Reading a binder interface against a plasmid stabilization protein, one edit at a time

The target is a plasmid stabilization protein from Planctomycetia, possibly a single domain of it. The binder is a 73-residue minibinder.

Target sequence: MNGRISKRRAAERDLVDVFHYYLSKKTLKTARGFLTQAEATFERLAKMPSLGTRYHLPGRDDVEVRYMPISRFRMYIVFYRPATDGVEILRVIHGARDIESLAGLHPG
Starting binder sequence: MSKYKGLSPGQIKQIKKALAKLEKEFIQAFEEKAKLIDEGKDTKKIRKRLEKLAKQIDEAEEIIEEYEAEENQ

This is the structural model for those sequences.
């Protein structure tokens, strides 16, 4: 039916941090553009949770985490879990970071 | 018909000034949203304000872009 989007607090904080980064380094237009594209990406994932690529957590084959780059801001990767009727957004992370060490991707 | 509304250069200058004010208001509202997130408080009201400001900014930018595109022809 319609896709539900829920965001963990860490993902909400990630979005704030990226907005501040673009506001300080570029323009408000770019910072707003990031938020628009992030939301559009979340909406696509909520409608079709299998669109992203499965992210294999070392030692945790029992956990389904997926990822997809944000359109037009491909350096930023959405990490999410499929949910019953949508998606849960876990993190939004710059692809150059050490993703395996980040909190919020592990269920425990 | 015409893609822009026959605006004068002075009227475009006033729209650009209004845009700058809206942008400042957007940044201020976004900082309030960030504060509410950090405090674990409800963001519904500030989110609606940001949506309204975003629409006003988009409209102003569109008018300016159309005017400037017509000038280049």
């Amino acid at each position: 039916m319609n896709g539900r989007i829920s965001k963990r607090r860490a993902a909400e904080r990630d979005l704030v941090d990226v907005f501040h980064y673009y506001l300080s380094k570029k323009t408000l237009k770019t910072a707003r553009g990031f938020l628009t594209q992030a939301e559009a990406t979340f909406e696509r994932l909520a409608k079709m949770p299998s669109l992203g690529t499965r992210y294999h957590l070392p030692g945790r084959d029992d956990v389904e985490v997926r990822y997809m780059p944000i359109s037009r801001f491909r350096m930023y990767i959405v990490f999410y879990r499929p949910a019953t009727d949508g998606v849960e957004i876990l993190r939004v992370i710059h692809g150059a970071r050490d993703i395996e060490s980040l909190a919020g991707l592990h269920p425990g | 018909m015409s893609k822009y509304k026959g605006l004068s250069p002075g009227q475009i200058k006033q729209i650009k000034k209004a845009l700058a004010k809206l942008e400042k208001e957007f940044i201020q509202a976004f900082e309030e949203k960030a504060k509410l997130i950090d405090e674990g408080k409800d963001t519904k009201k500030i989110r609606k304000r940001l949506e309204k400001l975003a629409k006003q900014i988009d409209e102003a930018e569109e008018i300016i872009e159309e005017y400037e595109a017509e000038e280049n022809q």

Every structure and every outcome below is computed; none of it has been measured in a laboratory.

The binder meets the target with two helices, and the target residues it meets are also helical. The target's V16, F19, L23, L28 and L35 offer a greasy surface. Around it lie basic residues, R9, R13, K29 and R32, along with the acidic E12 and the histidine H20. In the starting model, the binder's helix 1 covers the greasy part with F26, I27, F30 and A34, while its acids D38, D58 and E65 pair with R13, R32 and K29.

Each candidate below carries one edit and is compared with the reference, meaning the best design so far. An edit that improves on the reference is carried forward; otherwise the reference stays as it is.

1. Problem: F26 lies in the middle of the binder's helix 1. Determine whether the F26H variant retains, exceeds, or falls short of the predicted binding of the reference. Solution: It falls far short of it, by the model's estimate. In the reference, F26 packs against the target's F19, L28 and R32. With H26 the model finds no placement it can trust, so there are no new contacts to read. A likely reason is that histidine is more polar than phenylalanine and suits a greasy surface less well. F26 stays.

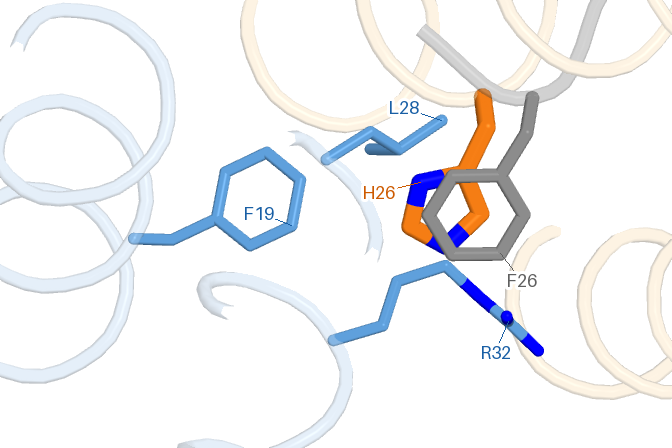
Close-up of F26H, with the old side chain gray, the new one orange, and target residues F19, L28 and R32 blue. Dashes in these pictures mark polar contacts in a single prediction; the text counts only contacts that most of the models share.

2. Problem: E31 is further along helix 1, and the edit E31K swaps its negative charge for a positive one. Would this variant bind the target weaker than the reference, or stronger? Solution: Weaker, most likely. The predicted loss is plain. E31 makes a hydrogen bond to the target's H20 and also packs against it. The model gives K31 no dependable position, so that partnership can't be counted on. Histidine can itself carry positive charge, which may make lysine a poor neighbor. E31 stays.

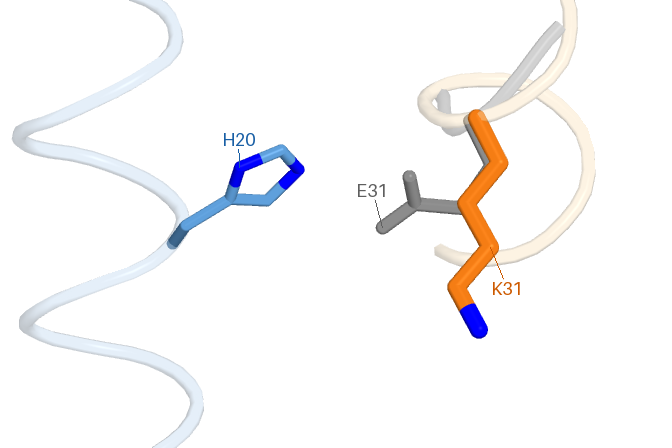
Close-up of E31K, the variant laid onto the earlier design's pose, with target residue H20.

3. Problem: Return to position 26, where the edit F26Y keeps the aromatic ring and adds a hydroxyl group. What verdict would you give F26Y for binding the target? Solution: Favourable; predicted binding goes up, and by a large step. The contacts don't show why. Y26 packs against the same three target residues as F26 did: F19, L28 and R32. The hydroxyl is the only chemical difference, so it presumably matters, but the model shows no new partner for it. Y26 is carried forward into the reference.

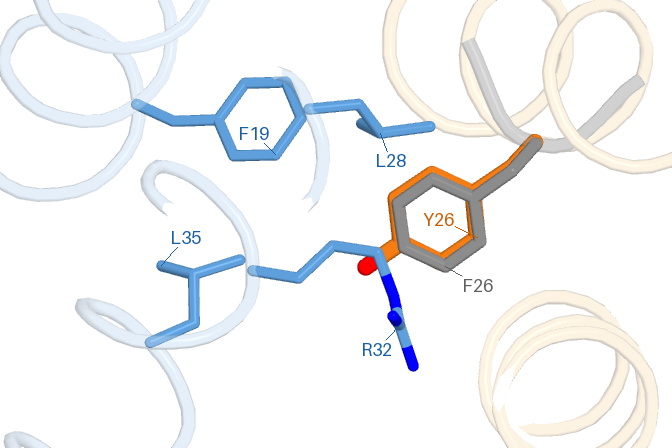
Close-up of F26Y, with target residues F19, L28, R32 and L35.

4. Problem: F30 sits one helical turn after position 26. The edit F30A trims its ring down to a methyl group. Determine whether the variant retains, exceeds, or falls short of the reference's predicted binding. Solution: It falls far short of it in the model. F30 packs against the target's V16 and F19, whereas A30 keeps only F19. The probable cause is size, since alanine is too small to cover what the ring covered. F30 stays.

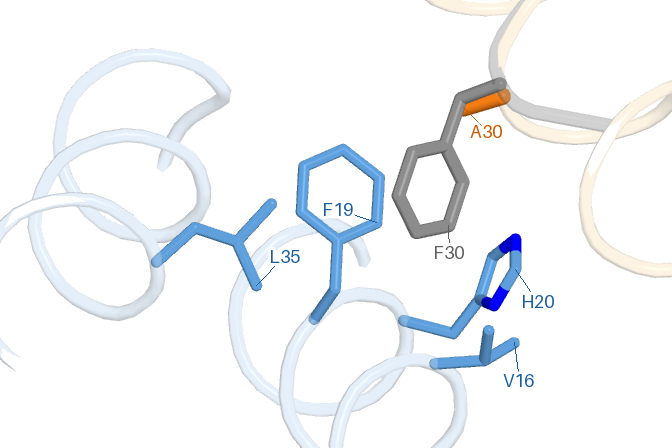
Close-up of F30A, with target residues V16, F19, H20 and L35.

5. Problem: A54 is a small residue on helix 2, and the edit A54W puts the largest natural side chain in its place. Would the variant bind the target stronger than the reference, or weaker? Solution: Weaker, most likely, and by a wide predicted margin. The backbone at A54 hydrogen-bonds to the target's R32. W54 packs against R32 instead, and that backbone bond is gone. Elsewhere the binder's E61 gains a salt bridge with R32, yet the balance is still negative. Tryptophan's bulk may be what costs the backbone its close approach. A54 stays.

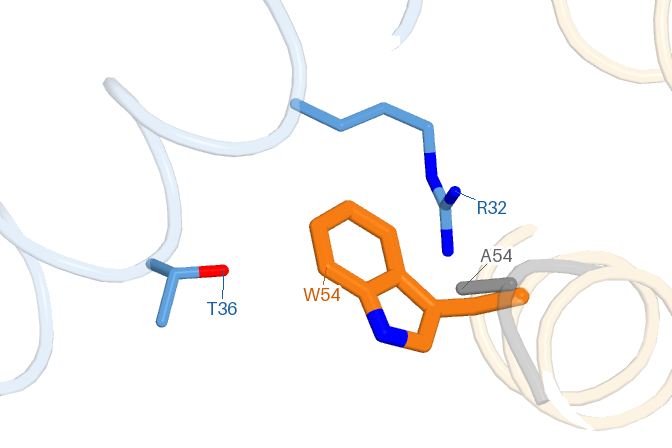
Close-up of A54W, with target residues R32 and T36.

6. Problem: I57 is one turn further along helix 2. What verdict would you give I57W for binding the target? Solution: Unfavourable; predicted binding goes down sharply. I57 packs against the target's R32. W57 has no placement the model will vouch for, so the old contact has no reliable successor. Tryptophan is much larger than isoleucine, and the space here may not take it. I57 stays.

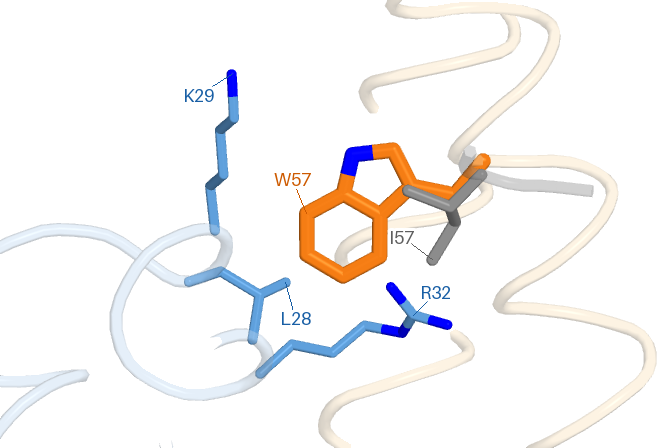
Close-up of I57W, with target residues L28, K29 and R32.

7. Problem: The edit E31K comes round again, this time in a reference that carries Y26. Determine whether the variant retains, exceeds, or falls short of the reference's predicted binding. Solution: It falls far short of it, according to the model. E31's hydrogen bond and packing with the target's H20 both disappear, and K31 holds no lasting contact of its own. The binder's F30 now packs against H20, but this doesn't make up the loss. The charge reversal again looks like the likeliest cause. E31 stays.

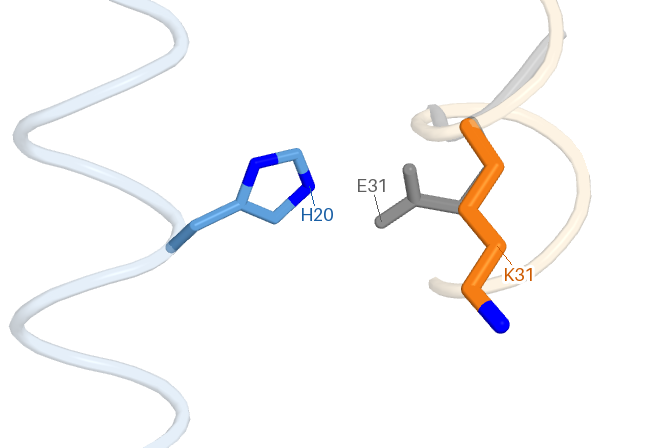
Close-up of E31K in the reference carrying Y26, with target residue H20.

8. Problem: I37 is near the end of helix 1, and the edit I37Q replaces a greasy side chain with a polar, uncharged one. Would the variant bind the target weaker than the reference, or stronger? Solution: Weaker, most likely, with a large predicted drop. I37 packs against the target's E12. The model can't place Q37 with any confidence, so nothing certain replaces that contact. Isoleucine's hydrophobic character is probably part of what the position needs. I37 stays.

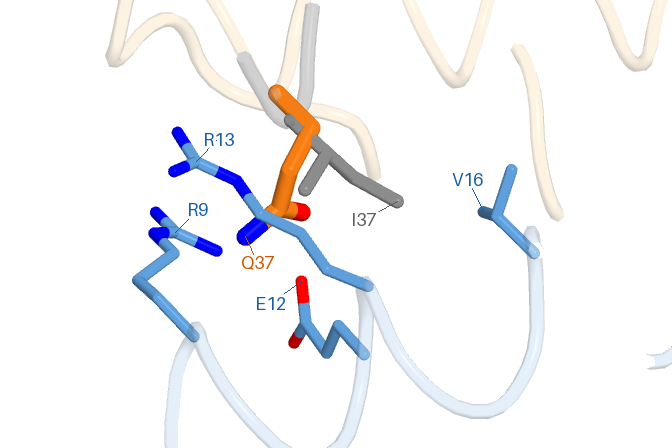
Close-up of I37Q, the variant laid onto the earlier design's pose, with target residues R9, E12, R13 and V16.

9. Problem: Position 57 on helix 2 is edited again, now to a smaller and more polar residue. What verdict would you give I57T for binding the target? Solution: Unfavourable; predicted binding falls a long way. T57 still packs against the target's R32, just as I57 does, so the listed contact doesn't account for the result. Threonine does offer less greasy surface than isoleucine, which may be the hidden cost. I57 stays.

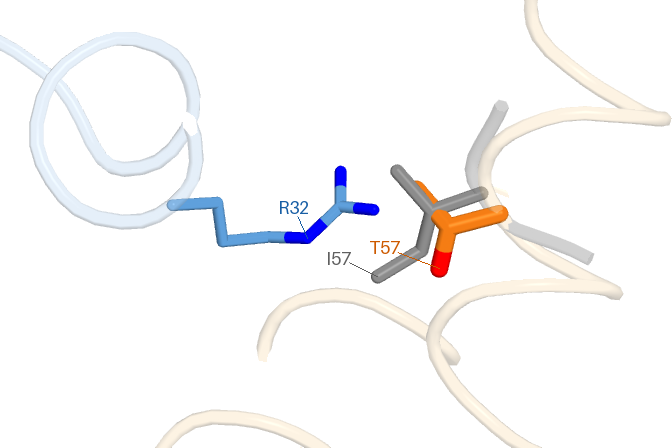
Close-up of I57T, with target residue R32.

10. Problem: A34 is a small residue on helix 1, one turn beyond F30. The edit A34K gives it a long, charged side chain. Determine whether the variant retains, exceeds, or falls short of the reference's predicted binding. Solution: It falls far short of it in the computed ranking. A34 packs against the target's V16, and K34 has no trustworthy position in the model. A long charged chain is an unlikely match for a spot where a methyl group rests on a valine. A34 stays.

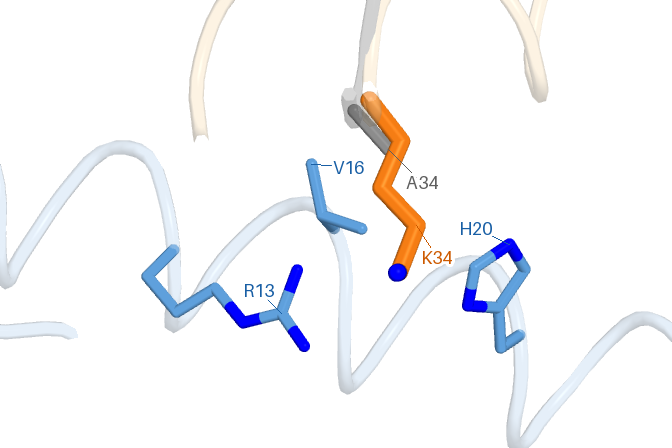
Close-up of A34K, with target residues R13, V16 and H20.

11. Problem: I27 neighbors Y26 on helix 1, and the edit I27G removes its side chain altogether. Would the variant bind the target stronger than the reference, or weaker? Solution: Weaker, most likely, and heavily so by prediction. I27 packs against the target's L23 and L28. Glycine has no side chain to offer those leucines, and the model can't settle where G27 belongs. Glycine also tends to loosen helices, which may add to the damage. I27 stays.

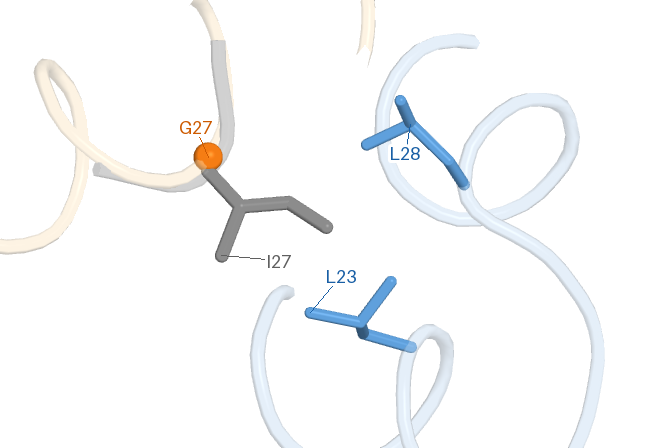
Close-up of I27G, with target residues L23 and L28.

12. Problem: Position 57 is edited once more, this time to a residue of the same size and greasiness but a different shape. What verdict would you give I57L for binding the target? Solution: Favourable; predicted binding goes up by a clear step. L57 packs against the target's R32, as I57 did. In addition, the binder's E61 now forms a salt bridge with R32. That extra pairing may explain the gain, though the model doesn't prove the link. L57 is carried forward, so the reference now holds Y26 and L57.

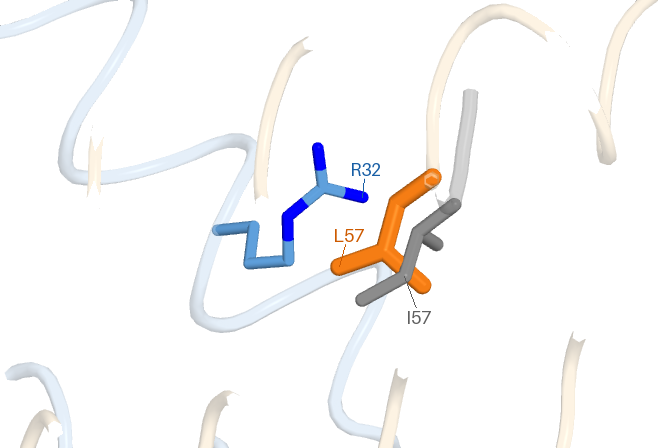
Close-up of I57L, with target residue R32.

13. Problem: A54 is tried with another large aromatic residue, one that can also hydrogen-bond. Determine whether the A54Y variant retains, exceeds, or falls short of the reference's predicted binding. Solution: It falls far short of it, in the model's view. Y54 packs against the target's R32 and gains a hydrogen bond to the target's T36, but the backbone hydrogen bond from position 54 to R32 is lost. Even with new contacts, the bulk seems to cost more than it brings. A54 stays.

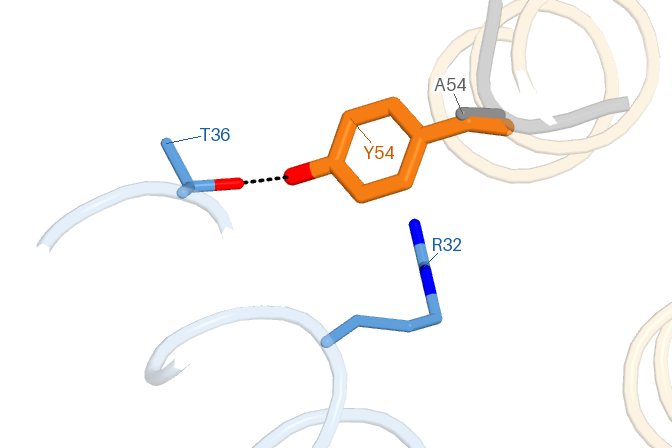
Close-up of A54Y, with target residues R32 and T36.

14. Problem: I37 is edited to a short, negatively charged residue. Would the I37D variant bind the target weaker than the reference, or stronger? Solution: Weaker, most likely, by a large predicted margin. I37 packs against the target's E12, and its backbone hydrogen-bonds to R9. With D37 the whole binder shifts on the target, and the new side chain has only a faint contact with the target's Y55. A negative charge has reason to avoid the acidic E12, which may help drive the move. I37 stays.

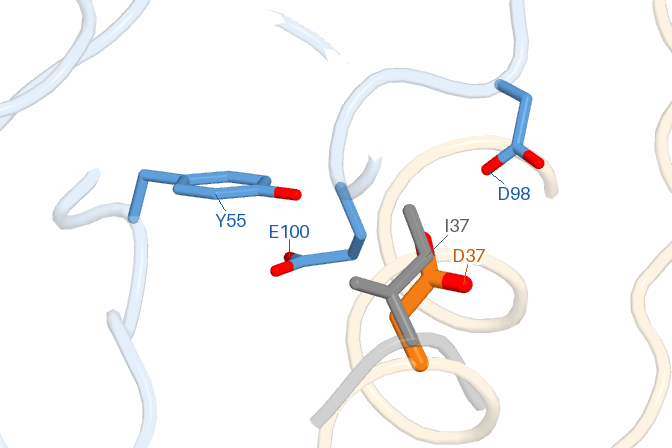
Close-up of I37D, the old binder laid onto the new pose, with target residues Y55, D98 and E100.

15. Problem: E31K returns, now in a reference that carries both Y26 and L57. What verdict would you give it for binding the target? Solution: Unfavourable; predicted binding goes down steeply. The hydrogen bond and packing between E31 and the target's H20 vanish, and K31 finds no stable partner. The backbone hydrogen bond from the binder's I37 to R9 goes too. Lysine's charge remains the simplest explanation, as it fits all three backgrounds. E31 stays.

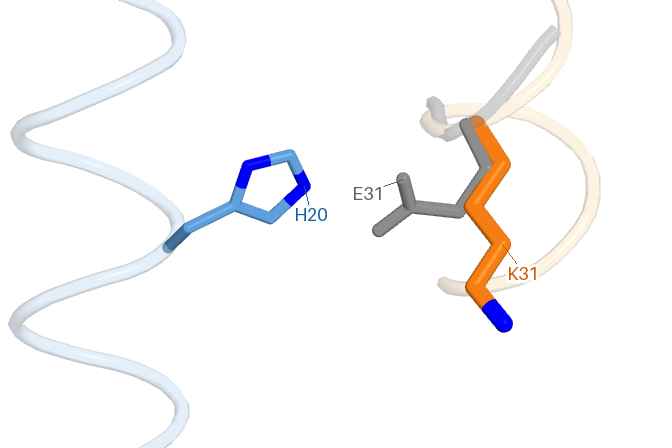
Close-up of E31K in the reference carrying Y26 and L57, with target residue H20.

16. Problem: The edit Y26F takes the hydroxyl back off position 26 while L57 remains in place. Determine whether the variant retains, exceeds, or falls short of the reference's predicted binding. Solution: It falls short of it, plainly though not drastically, by the model's reckoning. F26 packs against the target's F19, L28 and R32, exactly as Y26 does, so once more the contacts are silent. The result agrees with the earlier swap in the other direction: the hydroxyl appears to help for a reason the model doesn't display. Y26 stays.

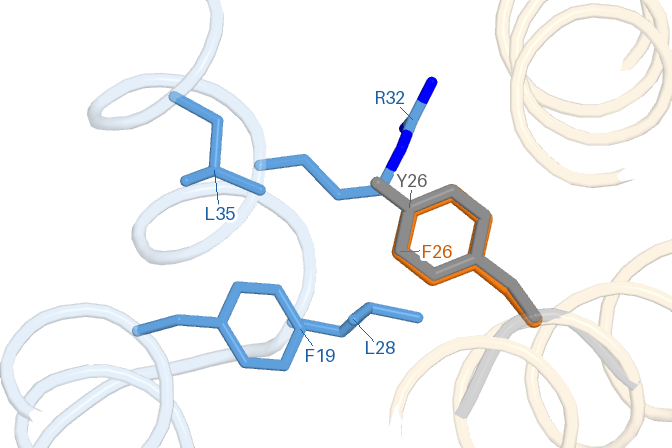
Close-up of Y26F, with target residues F19, L28, R32 and L35.

17. Problem: G40 is in the loop between the two helices, and the edit G40V gives it a small greasy side chain. Would the variant bind the target stronger than the reference, or weaker? Solution: Stronger, most likely, by a clear predicted step. G40 has only a marginal contact with the target's R9, while V40 packs against it. The binder's R47 also gains a salt bridge with E12, although it comes near the like-charged K7. In exchange, the backbone hydrogen bonds from I37 and D38 to R9 are lost. The added side-chain surface and the new salt bridge plausibly outweigh them. V40 is carried forward, joining Y26 and L57.

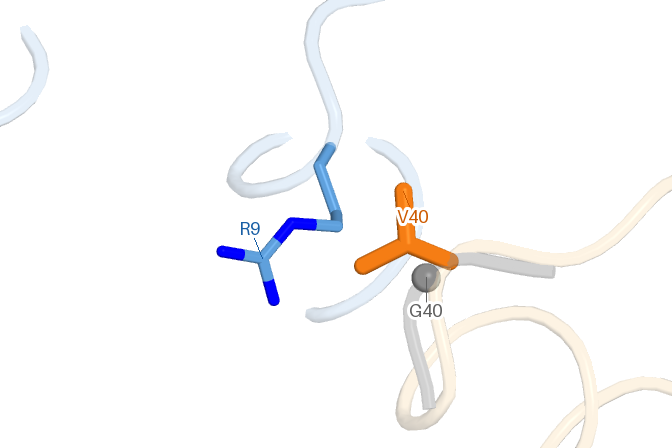
Close-up of G40V, with target residue R9.

18. Problem: E23 is early in the interface part of helix 1, and the edit E23T makes it shorter and removes its charge. What verdict would you give E23T for binding the target? Solution: Unfavourable; predicted binding goes down by a plain amount. T23 still packs against the target's L28, as E23 does, but the binder's I27 no longer packs there. The shorter side chain may cover less of the leucine, and the loss at I27 could add to that. E23 stays.

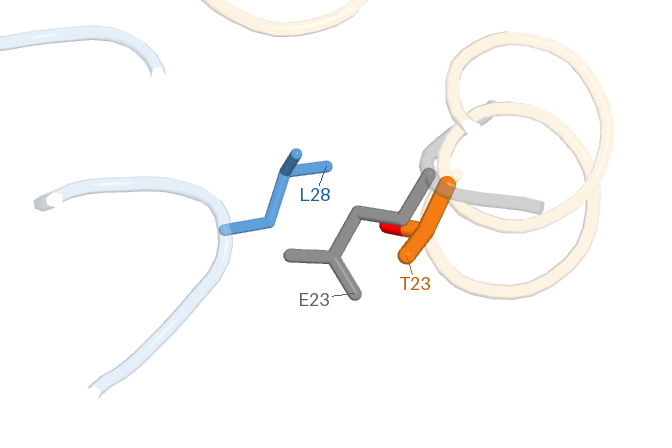
Close-up of E23T, with target residue L28.

The best design is therefore the reference with F26Y, I57L and G40V. It is predicted to bind far better than the start, and the model is confident of its interface.

Final binder sequence: MSKYKGLSPGQIKQIKKALAKLEKEYIQAFEEKAKLIDEVKDTKKIRKRLEKLAKQLDEAEEIIEEYEAEENQ

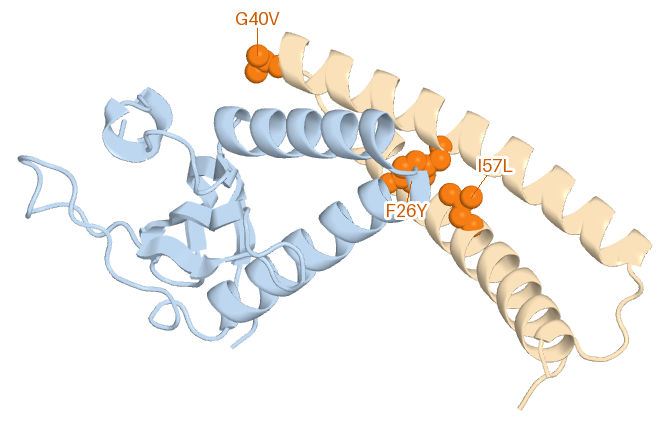
The whole final complex, with the target pale blue, the binder pale orange, and the side chains that differ from the start shown as orange spheres.

What this target wants from a binder

The predictions favor a greasy, well-filled helix 1. Position 26 should be aromatic, with tyrosine ahead of phenylalanine in both directions of the swap and histidine far behind. Position 30 needs a large ring over the target's V16 and F19, and position 27 needs a real hydrophobic side chain for L23 and L28. Position 34 should stay small beside V16, at least in preference to lysine. Position 37 favors isoleucine over glutamine or aspartate, and position 23 favors glutamate over threonine.

Charge matters at the edges. Position 31 should keep its glutamate facing the target's H20, since lysine loses in every background tried. The binder's acids at 38, 58, 61 and 65 pair with the target's basic R13, R32 and K29 in the final model, a sensible match of charges, though none of these positions was edited.

On helix 2, position 54 should stay small, because both large aromatics cost its backbone hydrogen bond to R32. Position 57 wants a medium-sized greasy residue, with leucine ahead of isoleucine, and both threonine and tryptophan well behind. In the loop, valine at 40 is favored over glycine, and it comes with a salt bridge from R47 to the target's E12.

What to avoid, then, is polarity or missing bulk where helix 1 meets the greasy surface, extra bulk at 34 and 54, and positive charge facing H20. A matching contact list is no guarantee either: I57T and Y26F both kept their listed contacts and were still predicted to bind less well.